# Editing a minibinder against nicotinamidase

The target is nicotinamidase from Cytophagia.

Target sequence: MKALLVIDIQNDFMPNGSLEVKEGDHIISKINEIMDNYDLIIGTKDWHPQNHISFASNYSNKNVGDIVNINGSNQILWPDHCVQDSHGAKFHKKLNIKKINKIIYKGTERDVDSYSGFNDNARGSSTELSKILKEKRIDKIDCVGLTTEYCVKYTALDAVNEGFSTRVIMSCTKGLSQNDIDDAVNEMRLKGVVII

Starting binder: SLPGETDEERREREAREEVREVVRRAREKVKGRFPEEDVERAIEEIRGTLEFVAAYIPLLQRAVARDWIKKAEAAGNEAGVEVYKAMLEAL

Predicted structure:
Amino acid sequence: MKALLVIDIQNDFMPNGSLEVKEGDHIISKINEIMDNYDLIIGTKDWHPQNHISFASNYSNKNVGDIVNINGSNQILWPDHCVQDSHGAKFHKKLNIKKINKIIYKGTERDVDSYSGFNDNARGSSTELSKILKEKRIDKIDCVGLTTEYCVKYTALDAVNEGFSTRVIMSCTKGLSQNDIDDAVNEMRLKGVVII
Amino acid sequence: SLPGETDEERREREAREEVREVVRRAREKVKGRFPEEDVERAIEEIRGTLEFVAAYIPLLQRAVARDWIKKAEAAGNEAGVEVYKAMLEAL
Repeated sequence: MKALLVIDIQNDFMPNGSLEVKEGDHIISKINEIMDNYDLIIGTKDWHPQNHISFASNYSNKNVGDIVNINGSNQILWPDHCVQDSHGAKFHKKLNIKKINKIIYKGTERDVDSYSGFNDNARGSSTELSKILKEKRIDKIDCVGLTTEYCVKYTALDAVNEGFSTRVIMSCTKGLSQNDIDDAVNEMRLKGVVII
Repeated sequence: SLPGETDEERREREAREEVREVVRRAREKVKGRFPEEDVERAIEEIRGTLEFVAAYIPLLQRAVARDWIKKAEAAGNEAGVEVYKAMLEAL
């Protein structure tokens, strides 16, 4: 059985959002078009508390883009984004949410960030994603959404590590830096992700 | 890429080139509107951060510019506000 993972199609990652991806809204119609090809469709959401460790605004002497060391781990400081229950955290209105069977919320704990839909960045806790996929007898996964070089990559890598046959549909992803996208594609291919 | 250049060196060189162009466009946009000293101070205050994110976390370039607009507004730094807005437009 085959699942589609629709990663982080949220307002804060769209043009004019707090952590915008240029032309990030251009992939939504393509994502909607392929939804009927899957037995299960799961959306992921960044879903941060206001006091989240990743927000530069929570540090009196730090800027967006700074890197801080917290318990031996490096943390990139982001703008406030995808705050729980905010407009920025909602799925974009053009996404066909009626077809989405389950939503996975990530980055919900104050003290750790989560790029992957499966696990937090410190690998200390897991979402319900792996359990849901196994209960539904999914063996094949296609990843789409935002961004190619961050949440899409990390989710796809974790899917391979969990034993899923994993693909990324590049025309249904968007990123900002072609260098980082190329590096992400190379890393994913080396780890057994099929890039289509 | 240049002969013998590491991937890190290439990222940093390309980032400096990109930021140099963003700065050039921002200077042109604000030309004649503020004392040159104030424009140059605003540019130099953001340059290091913008070059770093351009090289290593390019997703954050626009967010950095927006953050610096807010700081300049809070400080009453009119030249900074317009310089950083012009940079955001160029990004």

Every structure and binding outcome here is a computed prediction, not a lab measurement.

## Step 1: Leucine 60 to phenylalanine

Leu60, in the binder's third helix, rests against the target's Val64 and Trp78. So here's the deal with the phenylalanine variant: it is predicted to bind far worse than the parent, meaning the best design so far.

The model can no longer place the binder with confidence. Both side chains are hydrophobic, so the likely problem is shape: a rigid ring may not fit where leucine does. The edit is dropped.

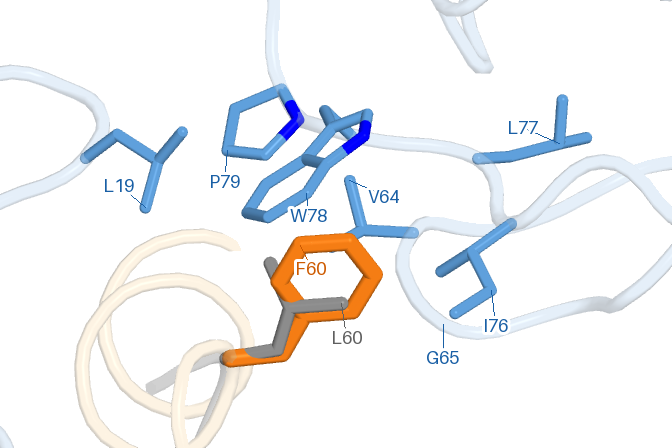
Leucine 60 to phenylalanine, with the old side chain in gray, the new one in orange, and target residues including Val64 and Trp78 in blue. Only one of the repeated predictions is pictured each time, with dashes for its possible hydrogen bonds; the text follows the consensus of the predictions, so the two can differ.

## Step 2: Arginine 62 to tyrosine

The binder's Arg62, also in helix 3, lies against the target's Glu20 and forms a salt bridge with it. Carrying tyrosine here, the design is expected to be a weaker binder than the parent.

Tyr62 touches the target's Glu20 and Lys22, but a neutral ring cannot supply a salt bridge. That lost charge pairing probably explains the drop, and arginine stays.

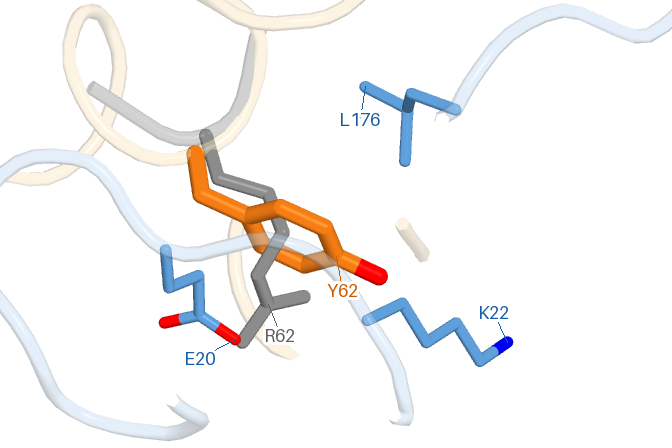
Arginine 62 to tyrosine, beside the target's Glu20, Lys22 and Leu176.

## Step 3: Leucine 60 to tyrosine, alanine 63 to methionine, aspartate 67 to phenylalanine

Along binder helix 3, Leu60 touches the target's Val64 and Trp78, Ala63 its Pro79, and Asp67 its Val64. With these edits tried together, modelled binding drops steeply.

No reliable bound arrangement emerges. Larger side chains may crowd this face of the helix, though no one edit can be blamed. None is kept.

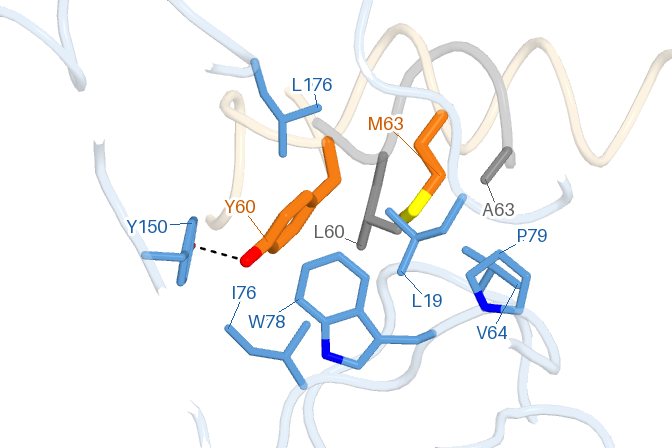
Leucine 60 to tyrosine and alanine 63 to methionine, near the target's Val64, Trp78 and Pro79.

## Step 4: Valine 53 to histidine, alanine 63 to asparagine, lysine 71 to tyrosine

Val53, in binder helix 2, grazes the target's Gly65. In helix 3, Ala63 meets the target's Pro79, and Lys71 hydrogen-bonds to the target's Asn63. According to the structural model, the combination greatly decreases binding.

The binder's position becomes uncertain. Crowding at position 63 or the loss of lysine's hydrogen bond could contribute, but the effects cannot be separated. The parent stands.

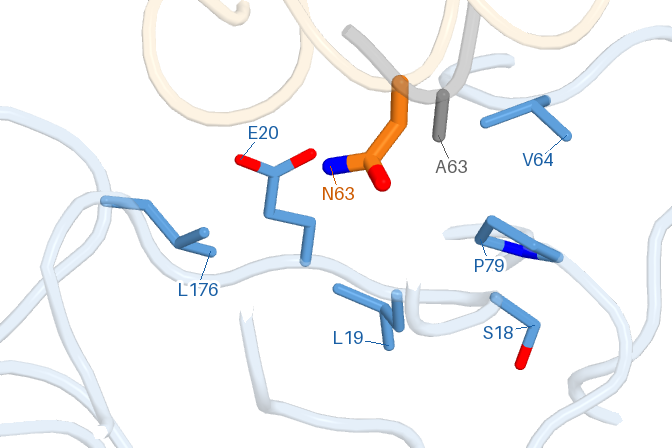
Alanine 63 to asparagine, with the target's Leu19, Glu20 and Pro79 nearby.

## Step 5: Aspartate 7 to glutamate

Asp7, in the binder's first helix, has no consistent contact with the target. The glutamate variant is predicted to bind about as well as the parent.

The longer Glu7 brings its negative charge near the target's Asp183, and the binder's Leu60 loses contact with the target's Val64. Neither change looks helpful, yet neither seems to cost much. The edit is set aside.

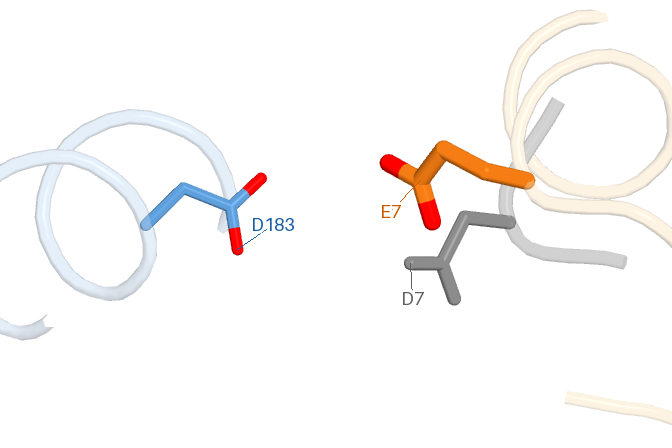
Aspartate 7 to glutamate, near the target's Asp183.

## Step 6: Glutamate 8 to arginine

Next along binder helix 1, Glu8 also lacks a regular partner on the target. With arginine in its place, the design is expected to bind no differently from the parent.

Arg8 finds no partner either, which probably explains why reversing the charge matters so little. Glutamate remains.

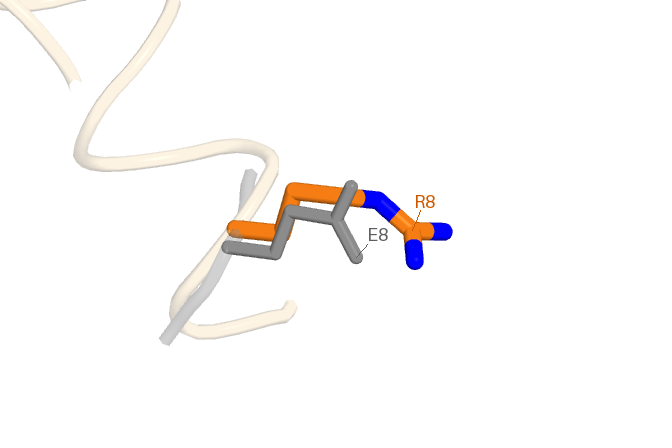
Glutamate 8 to arginine, with no target residue close enough to show.

## Step 7: Arginine 20 to glutamate

The binder's Arg20 lies farther along helix 1 and makes no lasting target contact. Try glutamate here, and computed binding holds steady.

The new side chain does not engage the target either, so charge at this spot appears unimportant to the interface. The parent is unchanged.

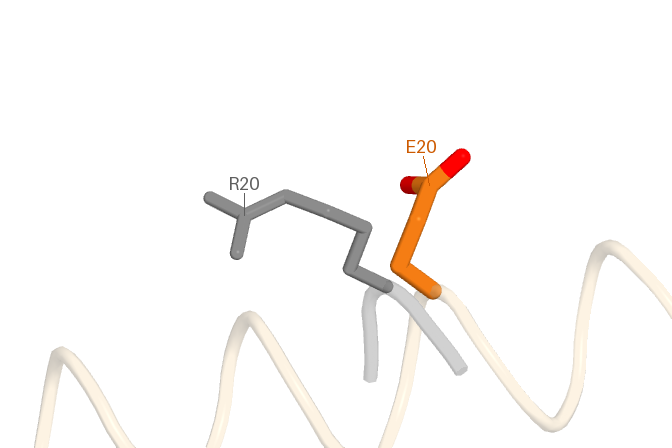
Arginine 20 to glutamate on the binder, with no target residue within drawing range.

## Step 8: Alanine 63 to tyrosine

This edit changes only Ala63, the helix 3 residue that sits against the target's Pro79. According to the model, tyrosine sharply decreases binding.

There is no dependable complex to inspect. Alanine's side chain is just a methyl group, which lets a helix approach a surface closely, and a bulky ring plausibly prevents that approach. Alanine stays.

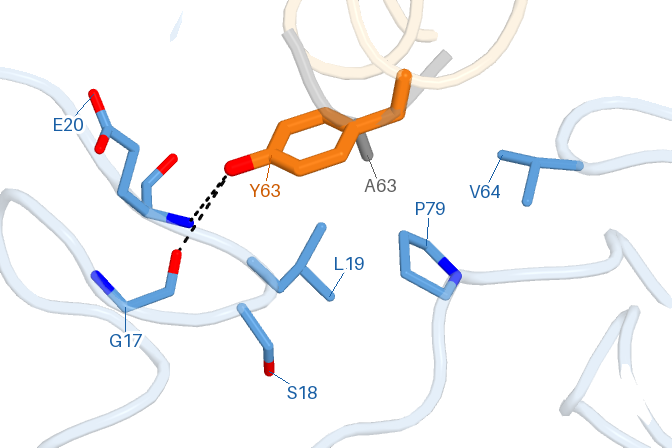
Alanine 63 to tyrosine, among the target's Ser18, Leu19, Glu20 and Pro79.

## Step 9: Proline 58 to asparagine

Pro58 begins binder helix 3 and touches the target's Ser177 and Asp180. Here's how the asparagine variant fares: it is predicted to bind worse.

Asn58 still reaches the target's Ser177 but no longer its Asp180. Proline's ring both restricts the backbone and offers a compact packing surface, and losing either could matter. The edit is discarded.

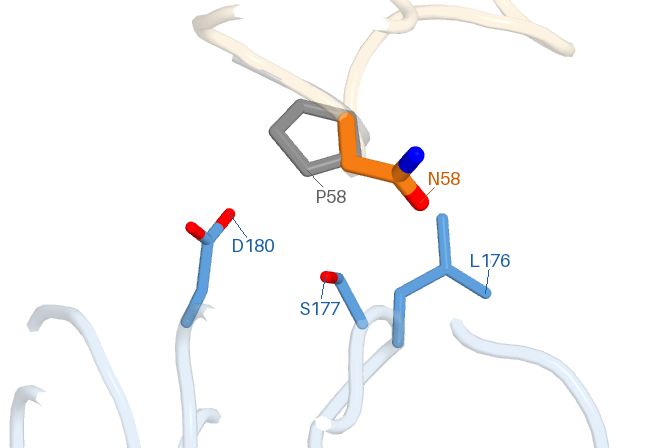
Proline 58 to asparagine, beside the target's Leu176, Ser177 and Asp180.

## Step 10: Aspartate 67 to leucine

Asp67, in binder helix 3, leans on the target's Val64. Carrying leucine instead, the design is expected to be a much weaker binder than the parent.

A hydrophobic residue beside a valine sounds like a good match, but the model finds no convincing placement. Aspartate may offer a polar interaction that leucine cannot, or simply fit better. The parent's packing contact alone does not explain the loss, and Asp67 is retained.

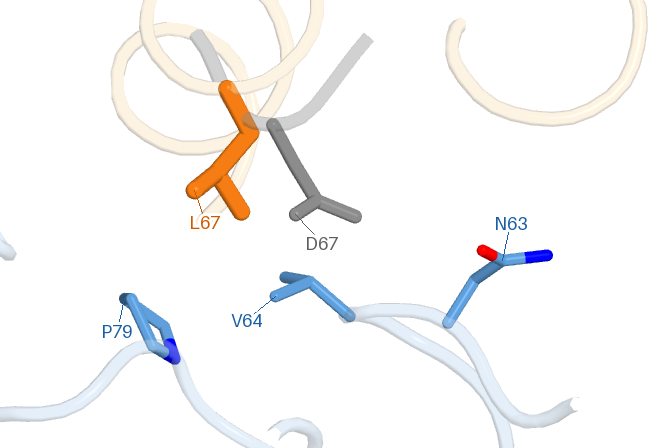
Aspartate 67 to leucine, near the target's Asn63, Val64 and Pro79.

## Step 11: Isoleucine 57 to phenylalanine

Ile57 sits in the loop between binder helices 2 and 3, against the target's Ile76. Try phenylalanine, and modelled binding rises.

Phe57 keeps that contact, while the binder's Leu60 trades the target's Val64 for its Ile76. The broad ring probably covers this hydrophobic strand residue more fully, and the shift at Leu60 may help too. This variant becomes the parent.

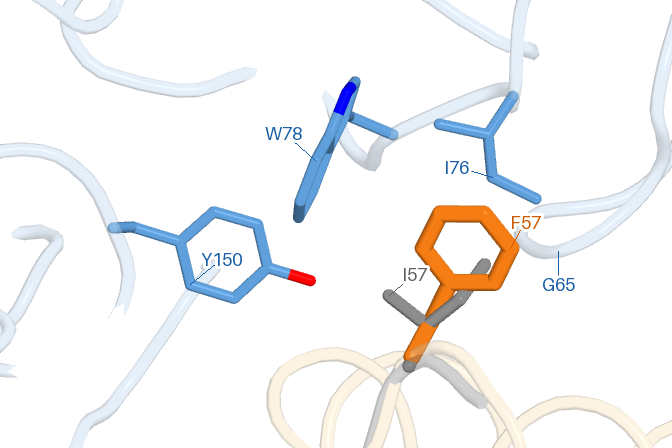
Isoleucine 57 to phenylalanine, with the target's Ile76, Trp78 and Tyr150.

## Step 12: Glutamate 8 to arginine

The charge reversal at Glu8, which has no stable target contact from binder helix 1, now comes on the Phe57 parent. According to the model, it leaves binding essentially unaffected.

As in step 6, Arg8 forms no lasting interaction, suggesting that this position lies outside the working interface. The edit is not carried forward.

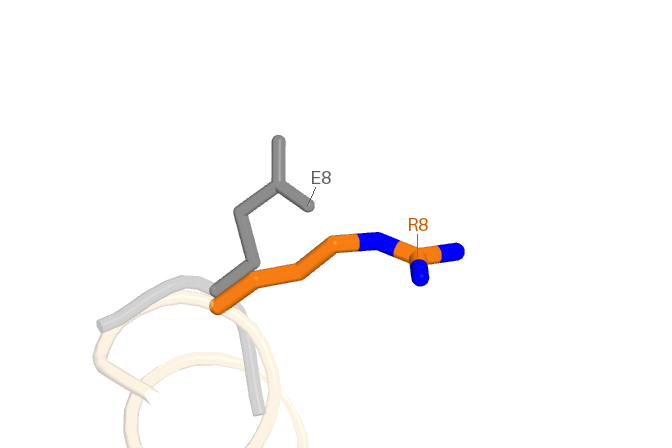
Glutamate 8 to arginine, with no target residue near enough to appear.

## Step 13: Phenylalanine 57 to asparagine

This edit replaces the binder's loop residue Phe57, whose ring lies against the target's Ile76. The verdict on the asparagine variant is that predicted binding gets worse.

Asn57 still touches Ile76, so merely making contact seems insufficient. A small polar amide probably buries less of that hydrophobic side chain than phenylalanine does. Phe57 stays.

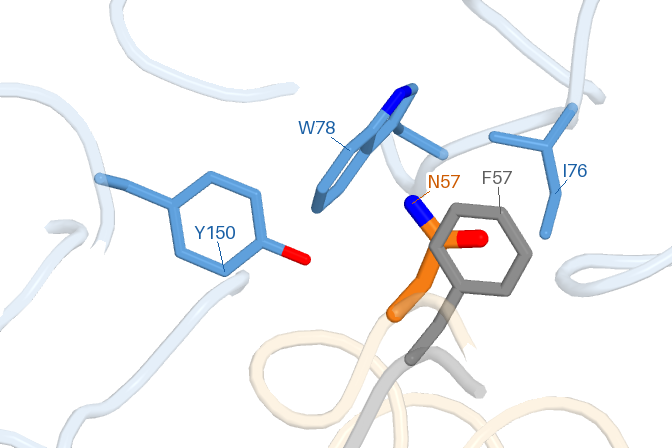
Phenylalanine 57 to asparagine, beside the target's Ile76, Trp78 and Tyr150.

## Step 14: Aspartate 7 to glutamate, tyrosine 56 to phenylalanine, tryptophan 68 to arginine

In the binder, Asp7 of helix 1 has no regular target partner, Tyr56 of helix 2 brushes the target's Tyr150, and Trp68 of helix 3 just reaches the target's Asn63. Carrying all three edits, the design is predicted to be a far stronger binder than the parent.

Phe56 hydrogen-bonds through its backbone to the target's Tyr150, Arg68 only skims Asn63, and Glu7 sits near the target's like-charged Asp183. Elsewhere, the binder's Arg10 gains a salt bridge to Asp183, and its Thr49 and Phe52 gain contact with the target's Gly65 and Ile76, respectively. Its Pro58 leaves the target's Ser177.

Such scattered changes suggest that the whole binder settles a little differently. Glu7 alone was neutral on an earlier parent, but no individual edit can take the credit here. All three enter the new parent.

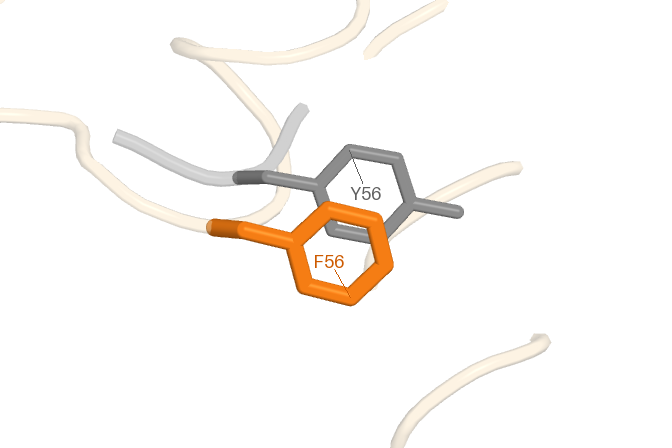
Tyrosine 56 to phenylalanine, shown without any target residues.

## Step 15: Arginine 10 to asparagine, valine 64 to tyrosine, aspartate 67 to leucine

Arg10, in binder helix 1, pairs with the target's Asp183. In helix 3, the binder's Val64 and Asp67 both touch the target's own Val64, and Asp67 also hydrogen-bonds to that residue's backbone. With this trio of edits, computed binding falls sharply.

The model cannot settle on a bound arrangement. Leucine 67 was already very costly alone, possibly because its side chain cannot form that hydrogen bond. The other edits' shares are unknown, and all are dropped.

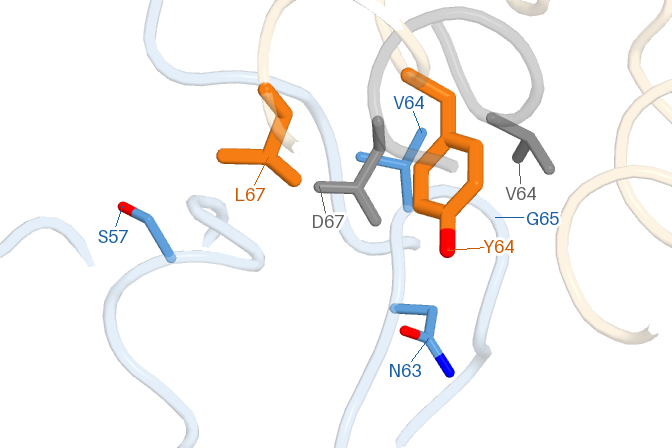
Aspartate 67 to leucine and valine 64 to tyrosine on the binder, near the target's Asn63, Val64 and Gly65.

## Step 16: Alanine 63 to tryptophan

In the current parent, Ala63 of helix 3 still nestles against the target's Pro79. According to the structural model, tryptophan greatly decreases binding.

As with tyrosine, no trustworthy placement results. The likeliest reading is again that there is too little room for a large ring. Alanine is kept.

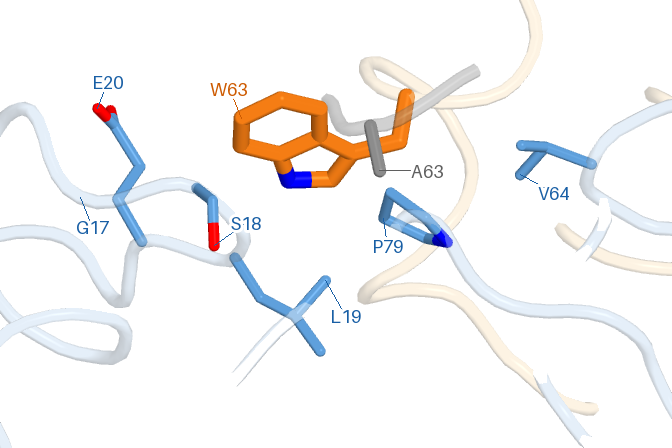
Alanine 63 to tryptophan, among the target's Leu19, Glu20, Val64 and Pro79.

## Step 17: Phenylalanine 57 to tyrosine, arginine 66 to asparagine, arginine 68 to tyrosine

The binder's loop residue Phe57 covers the target's Ile76. In helix 3, Arg66 forms a salt bridge with the target's Glu20, and Arg68 lightly touches its Asn63. So here's the deal with this variant: it is predicted to bind far worse.

Tyr57 remains against Ile76, but neither Asn66 nor Tyr68 holds a target contact. The missing salt bridge is a plausible cause, although the added hydroxyl at 57 or the edit at 68 could also matter. The parent stands.

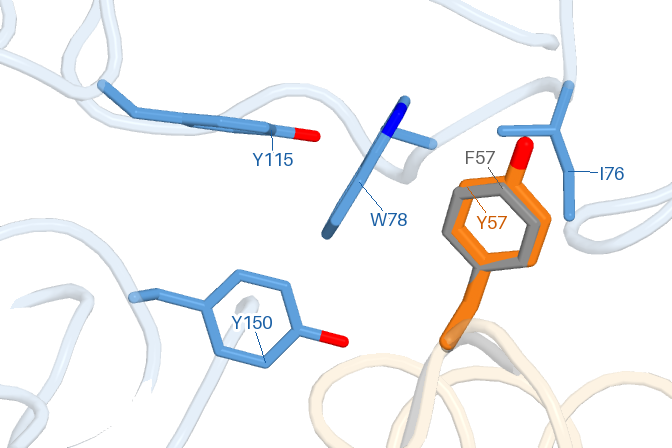
Phenylalanine 57 to tyrosine, with the target's Ile76, Trp78, Tyr115 and Tyr150.

## Step 18: Arginine 11 to histidine

Arg11, in binder helix 1, makes salt bridges to the target's Asp180 and Asp183. Carrying histidine, the design is expected to bind much like the parent.

His11 hydrogen-bonds to the same aspartates. Meanwhile, the binder's Arg68 settles against the target's Asn63 and hydrogen-bonds to the backbone of its Val64. These interactions may offset the lost salt bridges, but with no clear gain, the edit is not adopted.

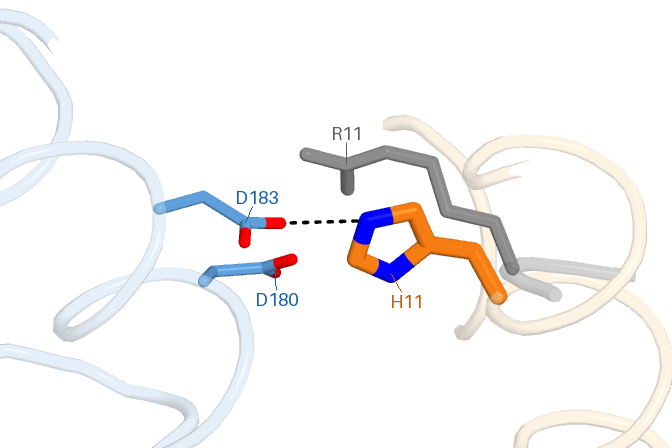
Arginine 11 to histidine, beside the target's Asp180 and Asp183.

## What this target wants from a binder

The best design comes from step 14 and is predicted to bind far better than the start, with a confidently modelled interface. It carries aspartate 7 to glutamate, tyrosine 56 to phenylalanine, isoleucine 57 to phenylalanine and tryptophan 68 to arginine.

Final binder: SLPGETEEERREREAREEVREVVRRAREKVKGRFPEEDVERAIEEIRGTLEFVAAFFPLLQRAVARDRIKKAEAAGNEAGVEVYKAMLEAL

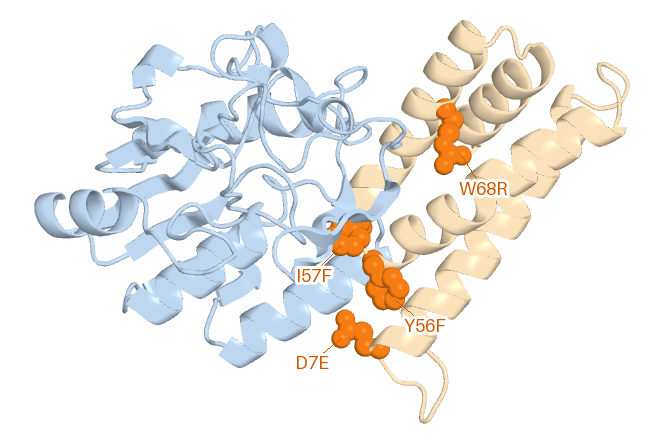
The final complex, with the target in pale blue, the binder in pale orange, and side chains that differ from the start as orange spheres.

The predictions favor a hydrophobic center. The binder's Phe52, Phe57 and Leu60 gather around the target's Ile76, while its Leu59 and Leu60 meet the target's Trp78. Phenylalanine is preferred over isoleucine or asparagine at binder position 57, but leucine is much preferred over phenylalanine at 60. Proline suits 58, where it ends up against the target's Tyr150 and Leu176. The binder's Phe56 adds a backbone hydrogen bond to Tyr150, though its benefit is never isolated.

Around that center, the predictions favor matched polar groups: arginines at binder positions 62 and 66 facing the target's Glu20, and aspartate at 67 bonding to the backbone of the target's Val64. The binder's Lys71 adds hydrogen bonds to the same target loop. From helix 1, Arg10, Arg11 and Glu14 reach the target helix bearing Asn179, Asp180 and Asp183, and histidine serves about as well at 11. Charge reversals at binder positions 8 and 20 make little computed difference.

The edits to avoid, by these predictions, cluster on binder helix 3: large rings at 60 or in place of the small Ala63, leucine at 67, and giving up Pro58 or the charge of Arg62.